Side-chain replacements in a nanobody against a bacterial DUF4440 domain-containing protein

The target is a bacterial DUF4440 domain-containing protein: MTPATIPQGFRDTNRIFEEEVVGKGDFAALARVYTNDATILPPGAGMITGLAPIQEFWKQAAVALGVKSLLLHSLSVEVLGDTAYEIGRAEIVTAGDPMNVKYVVVWKHDGASWKWHVDIWNAAS

The starting binder is a nanobody, numbered sequentially along its chain: QVQLVESGGGLVQAGGSLRLSCAASGSTISGASVGWYRQAPGKQRELVAAIVLEYMTNYADSVKGRFTLSRDNAKNTVYLQMNSLKPEDTAVYYCNVYRKEQYWGQGTQVTVSS

The predicted pose of the binder on its target:
Amino acid sequence: MTPATIPQGFRDTNRIFEEEVVGKGDFAALARVYTNDATILPPGAGMITGLAPIQEFWKQAAVALGVKSLLLHSLSVEVLGDTAYEIGRAEIVTAGDPMNVKYVVVWKHDGASWKWHVDIWNAAS
Amino acid sequence: QVQLVESGGGLVQAGGSLRLSCAASGSTISGASVGWYRQAPGKQRELVAAIVLEYMTNYADSVKGRFTLSRDNAKNTVYLQMNSLKPEDTAVYYCNVYRKEQYWGQGTQVTVSS
Repeated sequence: MTPATIPQGFRDTNRIFEEEVVGKGDFAALARVYTNDATILPPGAGMITGLAPIQEFWKQAAVALGVKSLLLHSLSVEVLGDTAYEIGRAEIVTAGDPMNVKYVVVWKHDGASWKWHVDIWNAAS
Repeated sequence: QVQLVESGGGLVQAGGSLRLSCAASGSTISGASVGWYRQAPGKQRELVAAIVLEYMTNYADSVKGRFTLSRDNAKNTVYLQMNSLKPEDTAVYYCNVYRKEQYWGQGTQVTVSS
């Protein structure tokens, strides 16, 4: 399977998550990844809405799972004006076995950049 | 001062079961992430299972379907039910709690004989 090419604005946002948030542990940088009123839907759990609780979730997950790195692989993107959806996979290196997930992200453009507005993921298989 | 005390380890035959407990004092585990790591001789400490806050539970592939992580916030205790134990599960098991800082127990030995 050939990886899809993500437009640069989407790639810029995904790299903030991979490099600054996960790679450097800078969870304040999630303000440049998620919209202020974003919702995440973690597997087997209730929804989490709002930037502050999403920042706390990712900080807690990174420490609790011993996350070392994360790579996002976009499989398809459809842009619909100032909204888009992306289907992708992520590879997560942890203190345990590597985790592989599949995801859908609904994107919004806020006038300056593309950000994640809805983010749902679960196990790849 | 937060303390985590593990119990329930021991020697068990392959195929057997053990239930590990981790009693926390000095802070509530409510609103915290909790989990278990293990370390076999000559190996790095590895994640066995974790609950991220109150939302998401993750298991190592090698224990999925055999181990069940749970918590009882009223008793301030974390549990690991270990079924269908294998010699490869032999390790020191460490309780882990994260709120603003990460806390570890002293560990409990689990030994699975063939």

All structures and effects on binding described here are computational predictions, not measurements.

The first design carries p.Gln102Tyr in CDR3 and, with the starting nanobody as the reference, has sharply lower predicted affinity. Binder Gln102 rests against target Val63, on a helix, whereas the tyrosine variant cannot be placed reliably on the target. A rigid ring may be too bulky here.

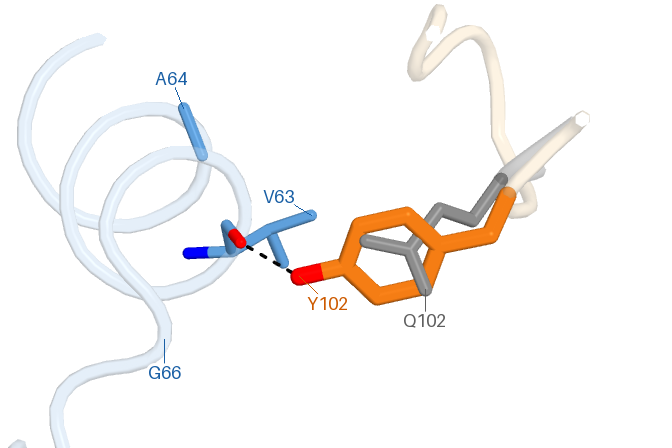
Binder p.Gln102Tyr beside target Val63, Ala64 and Gly66, with the old side chain gray, the new one orange and target residues blue. Only one of the repeated predictions is pictured each time, with dashes for its possible hydrogen bonds; the description keeps to bonds found in a majority of the models.

Predicted affinity after p.Tyr98His, also in CDR3, is greatly reduced. Binder Tyr98 lies against target Gln60 and Val63, and with histidine no dependable complex emerges. The smaller, more polar ring probably covers this part of the helix poorly.

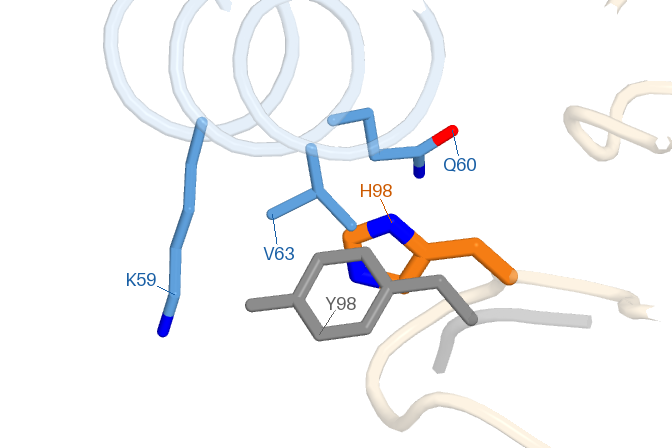
Binder p.Tyr98His with target Lys59, Gln60 and Val63.

The replacement p.Tyr98Arg gives a much worse predicted binder. The ring that meets target Gln60 and Val63 gives way to a flexible, positively charged chain, and the binding geometry becomes uncertain. Both the loss of a flat surface and the nearby charge of target Lys59 could contribute.

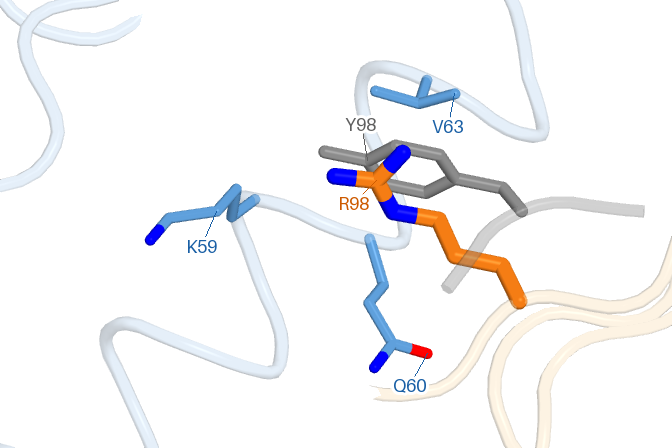
Binder p.Tyr98Arg beside target Lys59, Gln60 and Val63.

Carrying p.Arg99Leu + p.Gln102Val in CDR3, the nanobody is expected to bind more weakly than the reference. Binder Arg99 hydrogen-bonds through its backbone to target Gln60, which Leu99 only grazes. Binder Val102, shorter than glutamine, likewise keeps little of the contact with target Val63. Either loss could account for the decline.

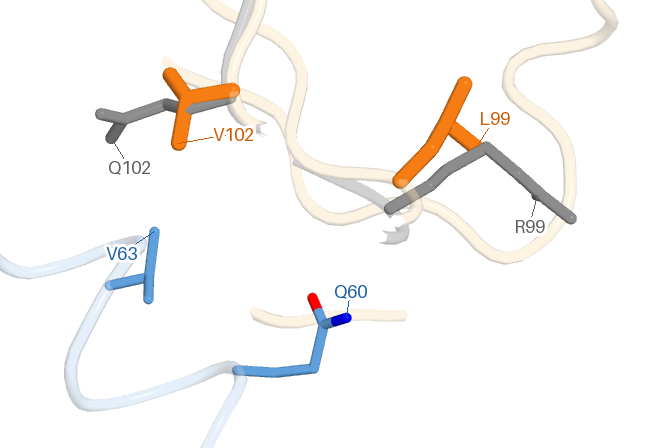
Binder p.Arg99Leu + p.Gln102Val with target Gln60 and Val63.

Relative to the reference, p.Met56Phe in CDR2 raises predicted affinity. Binder Met56 contacts target Pro43 and Phe57, while the new ring sits against target Phe57, Ala61 and Leu65. Phenylalanine seems to suit this nonpolar helical surface well enough to offset losses nearby: binder Val52 parts from target Phe57 and Leu65, and binder Tyr55 from target Ala45. This design becomes the reference.

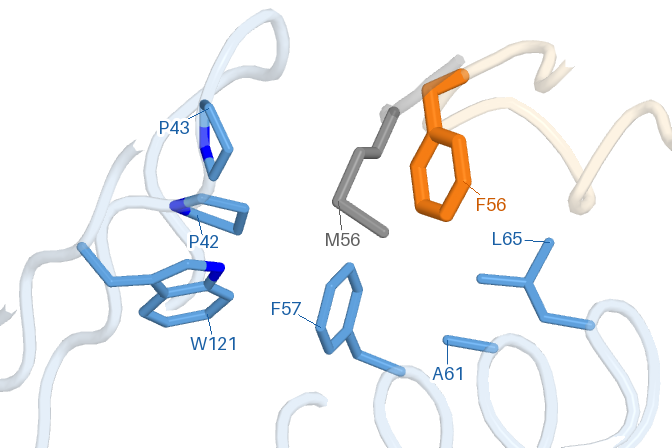
Binder p.Met56Phe among target Pro42, Pro43, Phe57, Ala61, Leu65 and Trp121.

On this new background, predicted affinity after p.Tyr98Arg is again greatly reduced. Binder Tyr98 now touches target Lys59 as well as Gln60 and Val63, and the arginine variant has no credible docked arrangement. The improved CDR2 apparently cannot compensate for losing the ring.

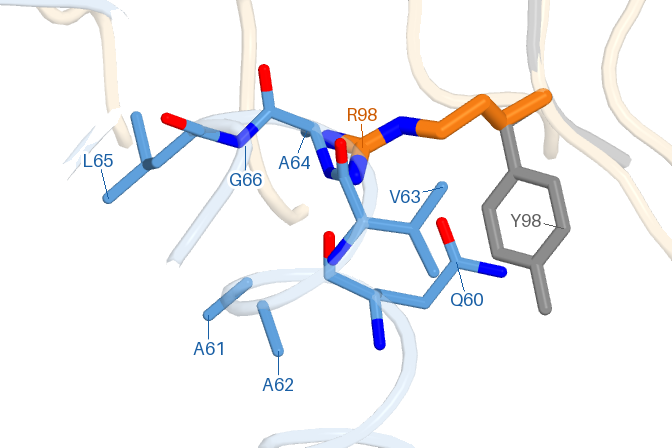
Binder p.Tyr98Arg, superimposed on the earlier design's pose, beside target residues Gln60 to Gly66.

The pair p.Phe56Met + p.Gln102Glu makes a worse predicted binder. Binder Met56 returns to target Pro43 and Phe57, giving up Ala61 and Leu65, although binder Val52 regains the latter. Binder Glu102 maintains the contact with target Val63. Undoing the earlier gain is a plausible cause, but any effect of the added charge cannot be separated from it.

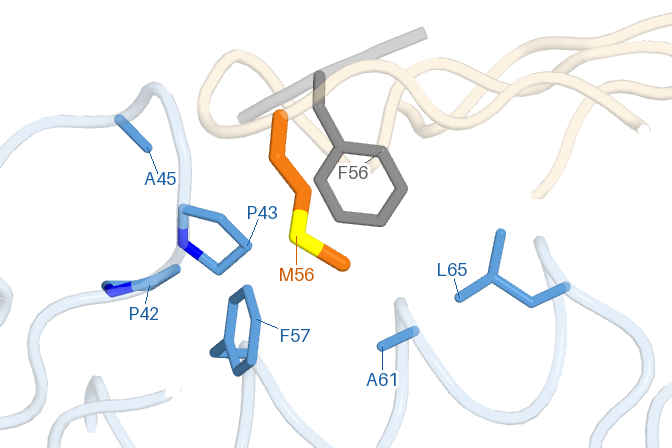
Binder p.Phe56Met among target Pro42, Pro43, Ala45, Phe57, Ala61 and Leu65.

With p.Asn58Tyr + p.Tyr98Phe, the nanobody is expected to bind more strongly than the reference. In CDR2, binder Tyr58 keeps the asparagine's contact with target Leu65 and reaches a loop, where it hydrogen-bonds to the backbone of target Asp97. Binder Phe98 covers target Lys59, Gln60 and Val63 just as tyrosine does. Meanwhile, target Ala64 loses its backbone hydrogen bond with binder Tyr37 and its contact with binder Ala50. This comparison alone cannot apportion the gain, and both replacements pass into the reference.

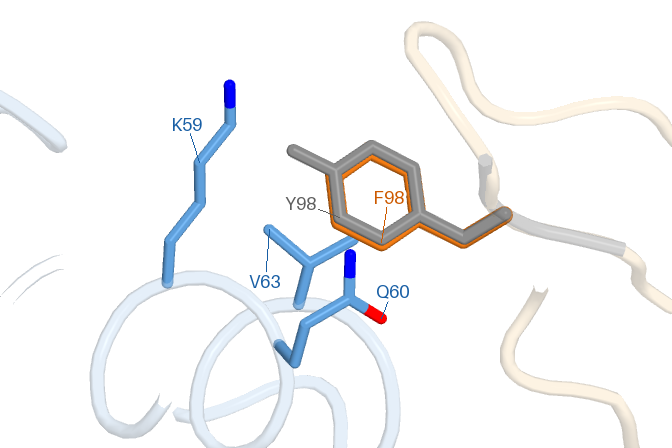
Binder p.Tyr98Phe with target Lys59, Gln60 and Val63.

Against that reference, p.Glu101Asp leaves predicted affinity at baseline and is not retained. Neither acidic residue makes a lasting contact with the target from this CDR3 position, so shortening the side chain presumably matters little.

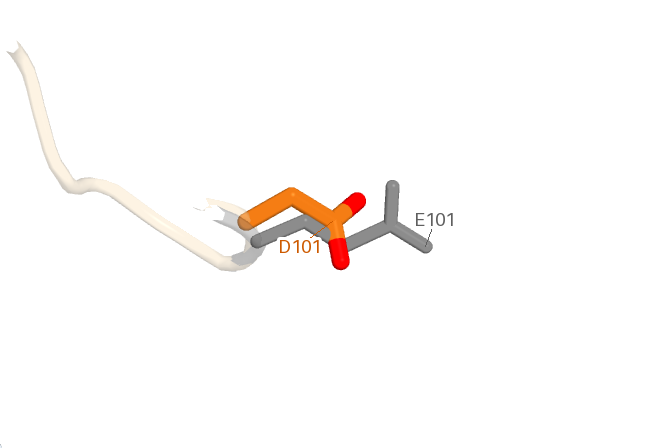
Binder p.Glu101Asp, with no target residue near enough to be drawn.

Modelled affinity after p.Ser33Lys + p.Tyr55Gly is greatly reduced. In the reference, binder Ser33 in CDR1 hydrogen-bonds to target Gln60, and binder Tyr55 in CDR2 leans on target Ile48 and Phe57. The variant has no well-defined placement. Lysine may crowd a site suited to serine, while glycine removes a ring and may loosen the loop, but neither effect is isolated.

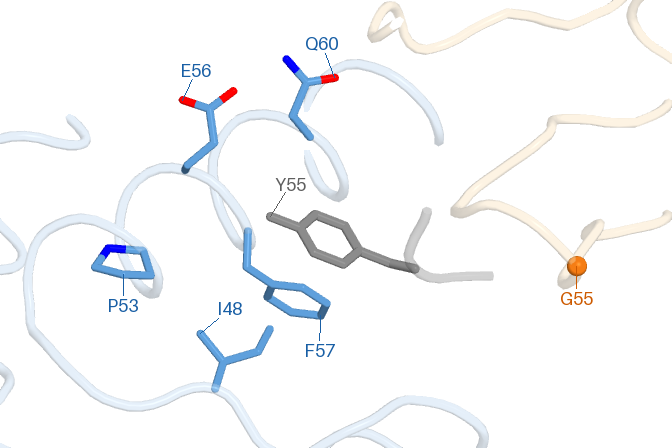
Binder p.Tyr55Gly, superimposed on the earlier design's pose, with target Ile48, Pro53, Glu56, Phe57 and Gln60.

The replacement p.Phe98Leu yields a much worse predicted binder. Leucine keeps target Gln60 and Val63 and adds Ala64, but no longer reaches Lys59. Contacts shift elsewhere too: binder Tyr55 leaves target Ile48 and Phe57, and binder Val52 trades target Ala64 for Leu65. Taken with the histidine and arginine designs, this suggests that binder position 98 needs a six-membered aromatic ring, and that hydrophobicity alone is insufficient.

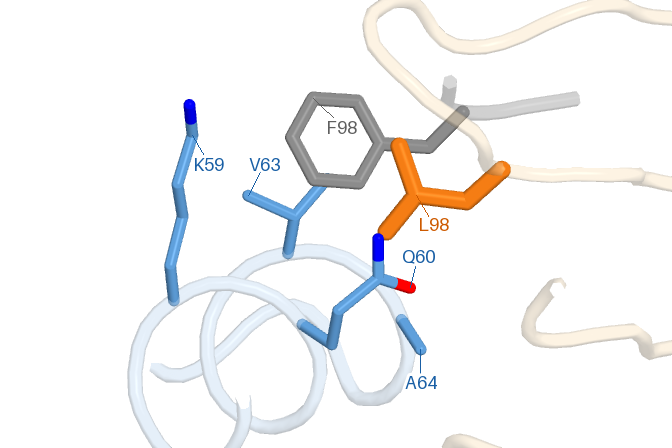
Binder p.Phe98Leu beside target Lys59, Gln60, Val63 and Ala64.

Carrying p.Phe98Tyr, the nanobody is expected to bind about as well as the reference, which keeps Phe98. Tyrosine contacts target Gln60 and Val63, though not Lys59, so neither that contact nor the hydroxyl seems decisive. Because this design undoes just one half of p.Asn58Tyr + p.Tyr98Phe, it points to binder Tyr58 as the source of that pair's gain.

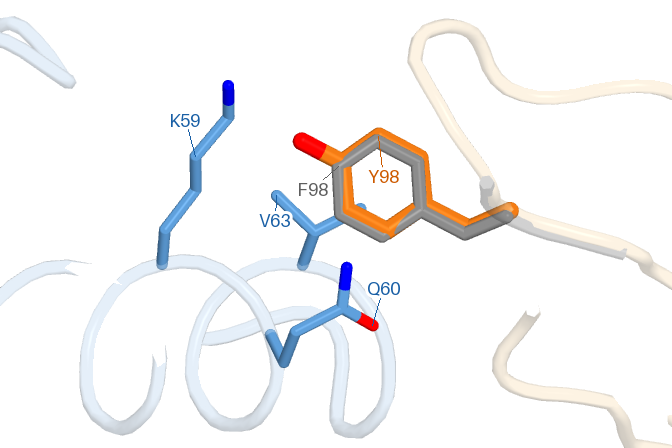
Binder p.Phe98Tyr with target Lys59, Gln60 and Val63.

Compared with the reference, p.Phe56Tyr + p.Arg99Lys lowers predicted affinity. Binder Tyr56 keeps target Leu65 but leaves Phe57 and Ala61 for target Met99. Binder Lys99 makes a backbone hydrogen bond to target Gln60, which the reference arginine only brushes. A hydroxyl may be unwelcome in the nonpolar site occupied by phenylalanine, although the lysine could share responsibility.

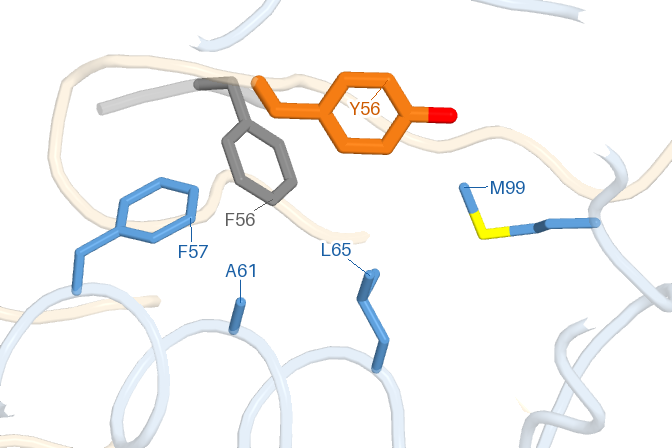
Binder p.Phe56Tyr among target Phe57, Ala61, Leu65 and Met99.

Computed affinity after p.Tyr55Asn is reduced. The tyrosine's packing against target Ile48 and Phe57 gives way to glancing contact with target Gly44 and Ala45, and neighbouring binder Phe56 slips from target Phe57 and Ala61 toward Pro43. The large ring therefore appears both to cover nonpolar surface and to help position its neighbour.

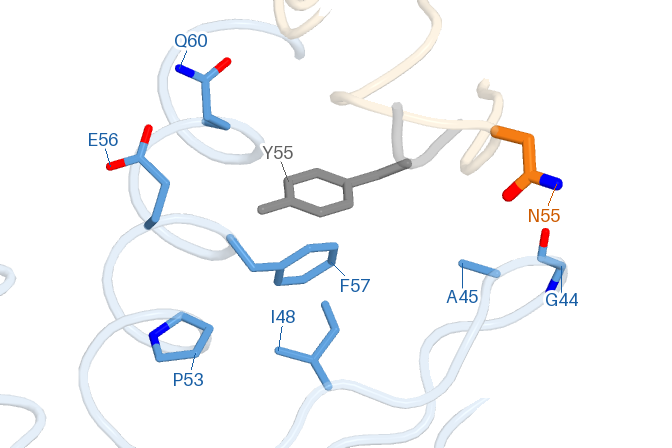
Binder p.Tyr55Asn with target residues including Gly44, Ala45, Ile48 and Phe57.

The pair p.Ala50Gly + p.Tyr58Asn in CDR2 gives a much worse predicted binder. In the reference, binder Ala50 scarcely meets target Ala64, while binder Tyr58 spans target Leu65 and the Asp97 backbone. The variant cannot be positioned with confidence. Since earlier designs dock with Asn58, added flexibility from glycine may compound the loss of tyrosine, though glycine is not tested alone.

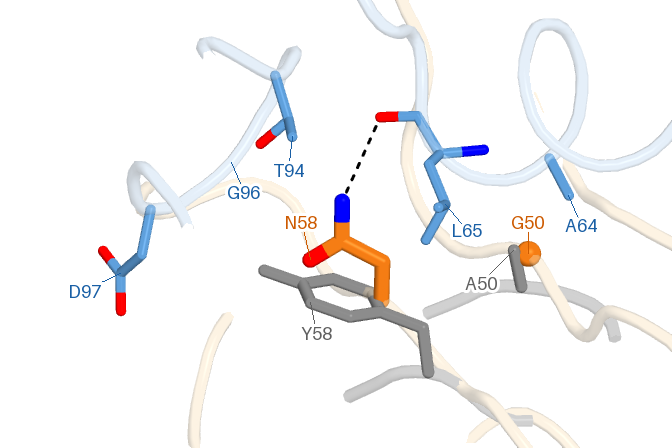
Binder p.Ala50Gly + p.Tyr58Asn with target Ala64, Leu65, Thr94, Gly96 and Asp97.

With p.Val52Phe in CDR2, the nanobody is expected to bind more weakly than the reference. Valine fits against target Gln60, Ala61 and Ala64, and phenylalanine extends this to target Phe57 and Leu65. However, binder Tyr55 loses target Ile48 and Phe57, and binder Phe56 moves from target Ala61 toward Pro42 and Ala45. The larger residue seems to gain its contacts by displacing well-placed neighbours.

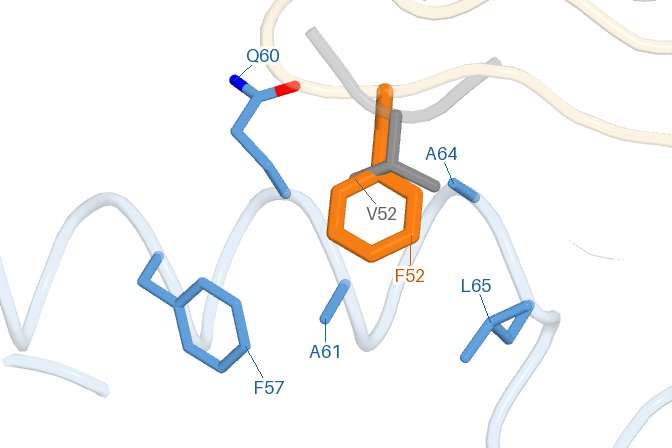
Binder p.Val52Phe among target Phe57, Gln60, Ala61, Ala64 and Leu65.

Taking the reference as the baseline, p.Leu53Arg in CDR2 raises predicted affinity. Arginine preserves the leucine's contact with target Gln60 and also lies against target Glu56, forming a salt bridge. Target Gln60 additionally gains packing from binder Tyr55 and a hydrogen bond from the backbone of binder Arg99. A polar side chain plausibly suits this polar stretch of helix better than leucine does. This design becomes the reference.

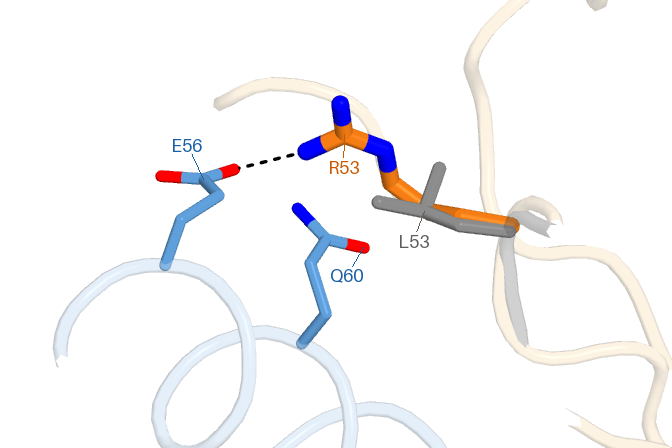
Binder p.Leu53Arg beside target Glu56 and Gln60.

Predicted affinity after p.Arg53His is essentially unchanged, and the reference keeps arginine. Histidine touches target Gln60 but makes no salt bridge to Glu56, while binder Val52 picks up target Leu65. The bridge thus appears dispensable, and the advantage over leucine may lie in the polarity that arginine and histidine share.

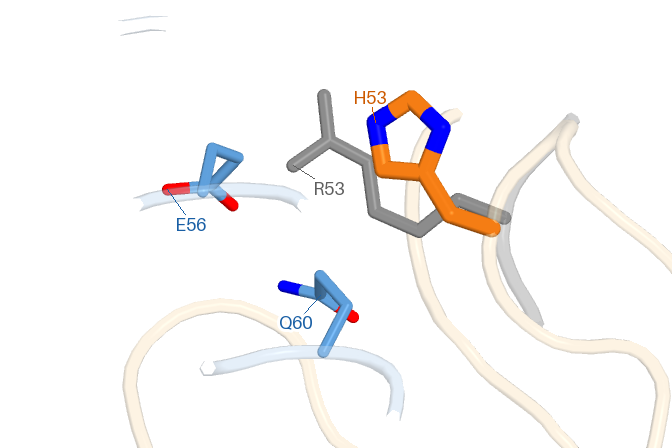
Binder p.Arg53His beside target Glu56 and Gln60.

The replacement p.Arg99Tyr brings no appreciable change in predicted binding and is not adopted. Both residues hydrogen-bond to target Gln60 through their backbone, which probably explains why such different side chains serve equally well.

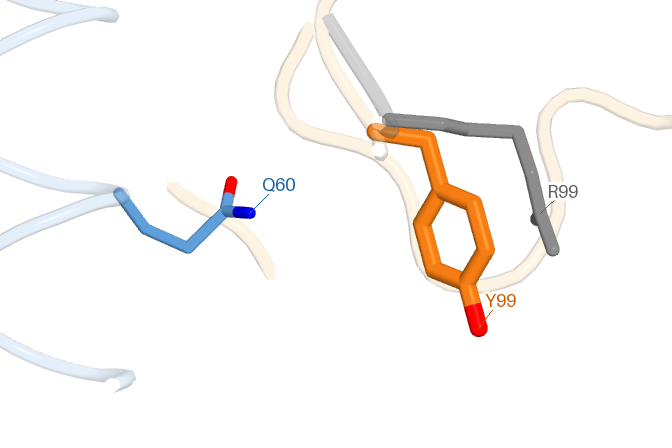
Binder p.Arg99Tyr beside target Gln60.

The best design overall carries p.Leu53Arg + p.Met56Phe + p.Asn58Tyr + p.Tyr98Phe, has a confidently modelled interface and is predicted to bind far better than the starting nanobody: QVQLVESGGGLVQAGGSLRLSCAASGSTISGASVGWYRQAPGKQRELVAAIVREYFTYYADSVKGRFTLSRDNAKNTVYLQMNSLKPEDTAVYYCNVFRKEQYWGQGTQVTVSS

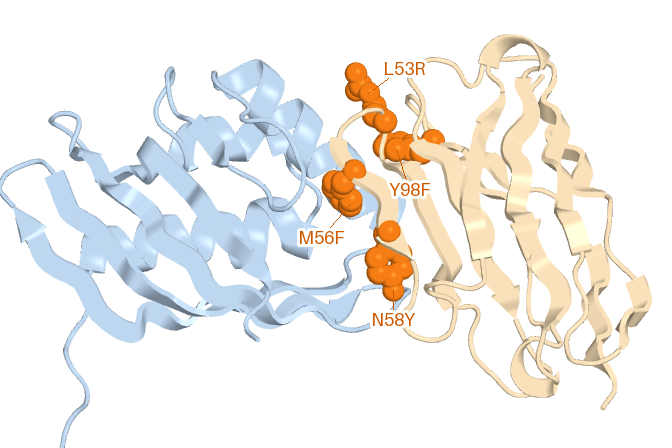
The final complex, with the target pale blue, the binder pale orange and side chains that differ from the start as orange spheres.

The predictions favor a binder that covers the target helix from Glu56 to Leu65 with well-fitted aromatic rings. In CDR2, this means Phe56 against target Phe57, Ala61 and Leu65, binder Tyr55 against target Ile48 and Phe57, and binder Tyr58 linking target Leu65 and Met99 to hydrogen bonds at Asp97. In CDR3, it means phenylalanine or tyrosine at position 98, over target Gln60 and Val63.

Around these rings, the favored binder has a compact valine at 52 and arginine or histidine at 53. It retains Ser33, which hydrogen-bonds to target Gln60, and its own Gln102, which does the same with the backbone of target Val63. Its framework residues Tyr37 and Leu47 meet target Ala95, and its Asp61 meets target Asp97 despite their like charges, but these positions are untested. Binder position 99 accepts tyrosine, and 101 accepts aspartate.

The predictions disfavor histidine, arginine or leucine at binder position 98, a bulky ring at 52 or 102, and a small residue at 55. Methionine is inferior at 56, and tyrosine may be too, though that evidence comes from a paired replacement. Additional contacts are not favored when they come at the cost of moving the CDR2 rings off their nonpolar patch.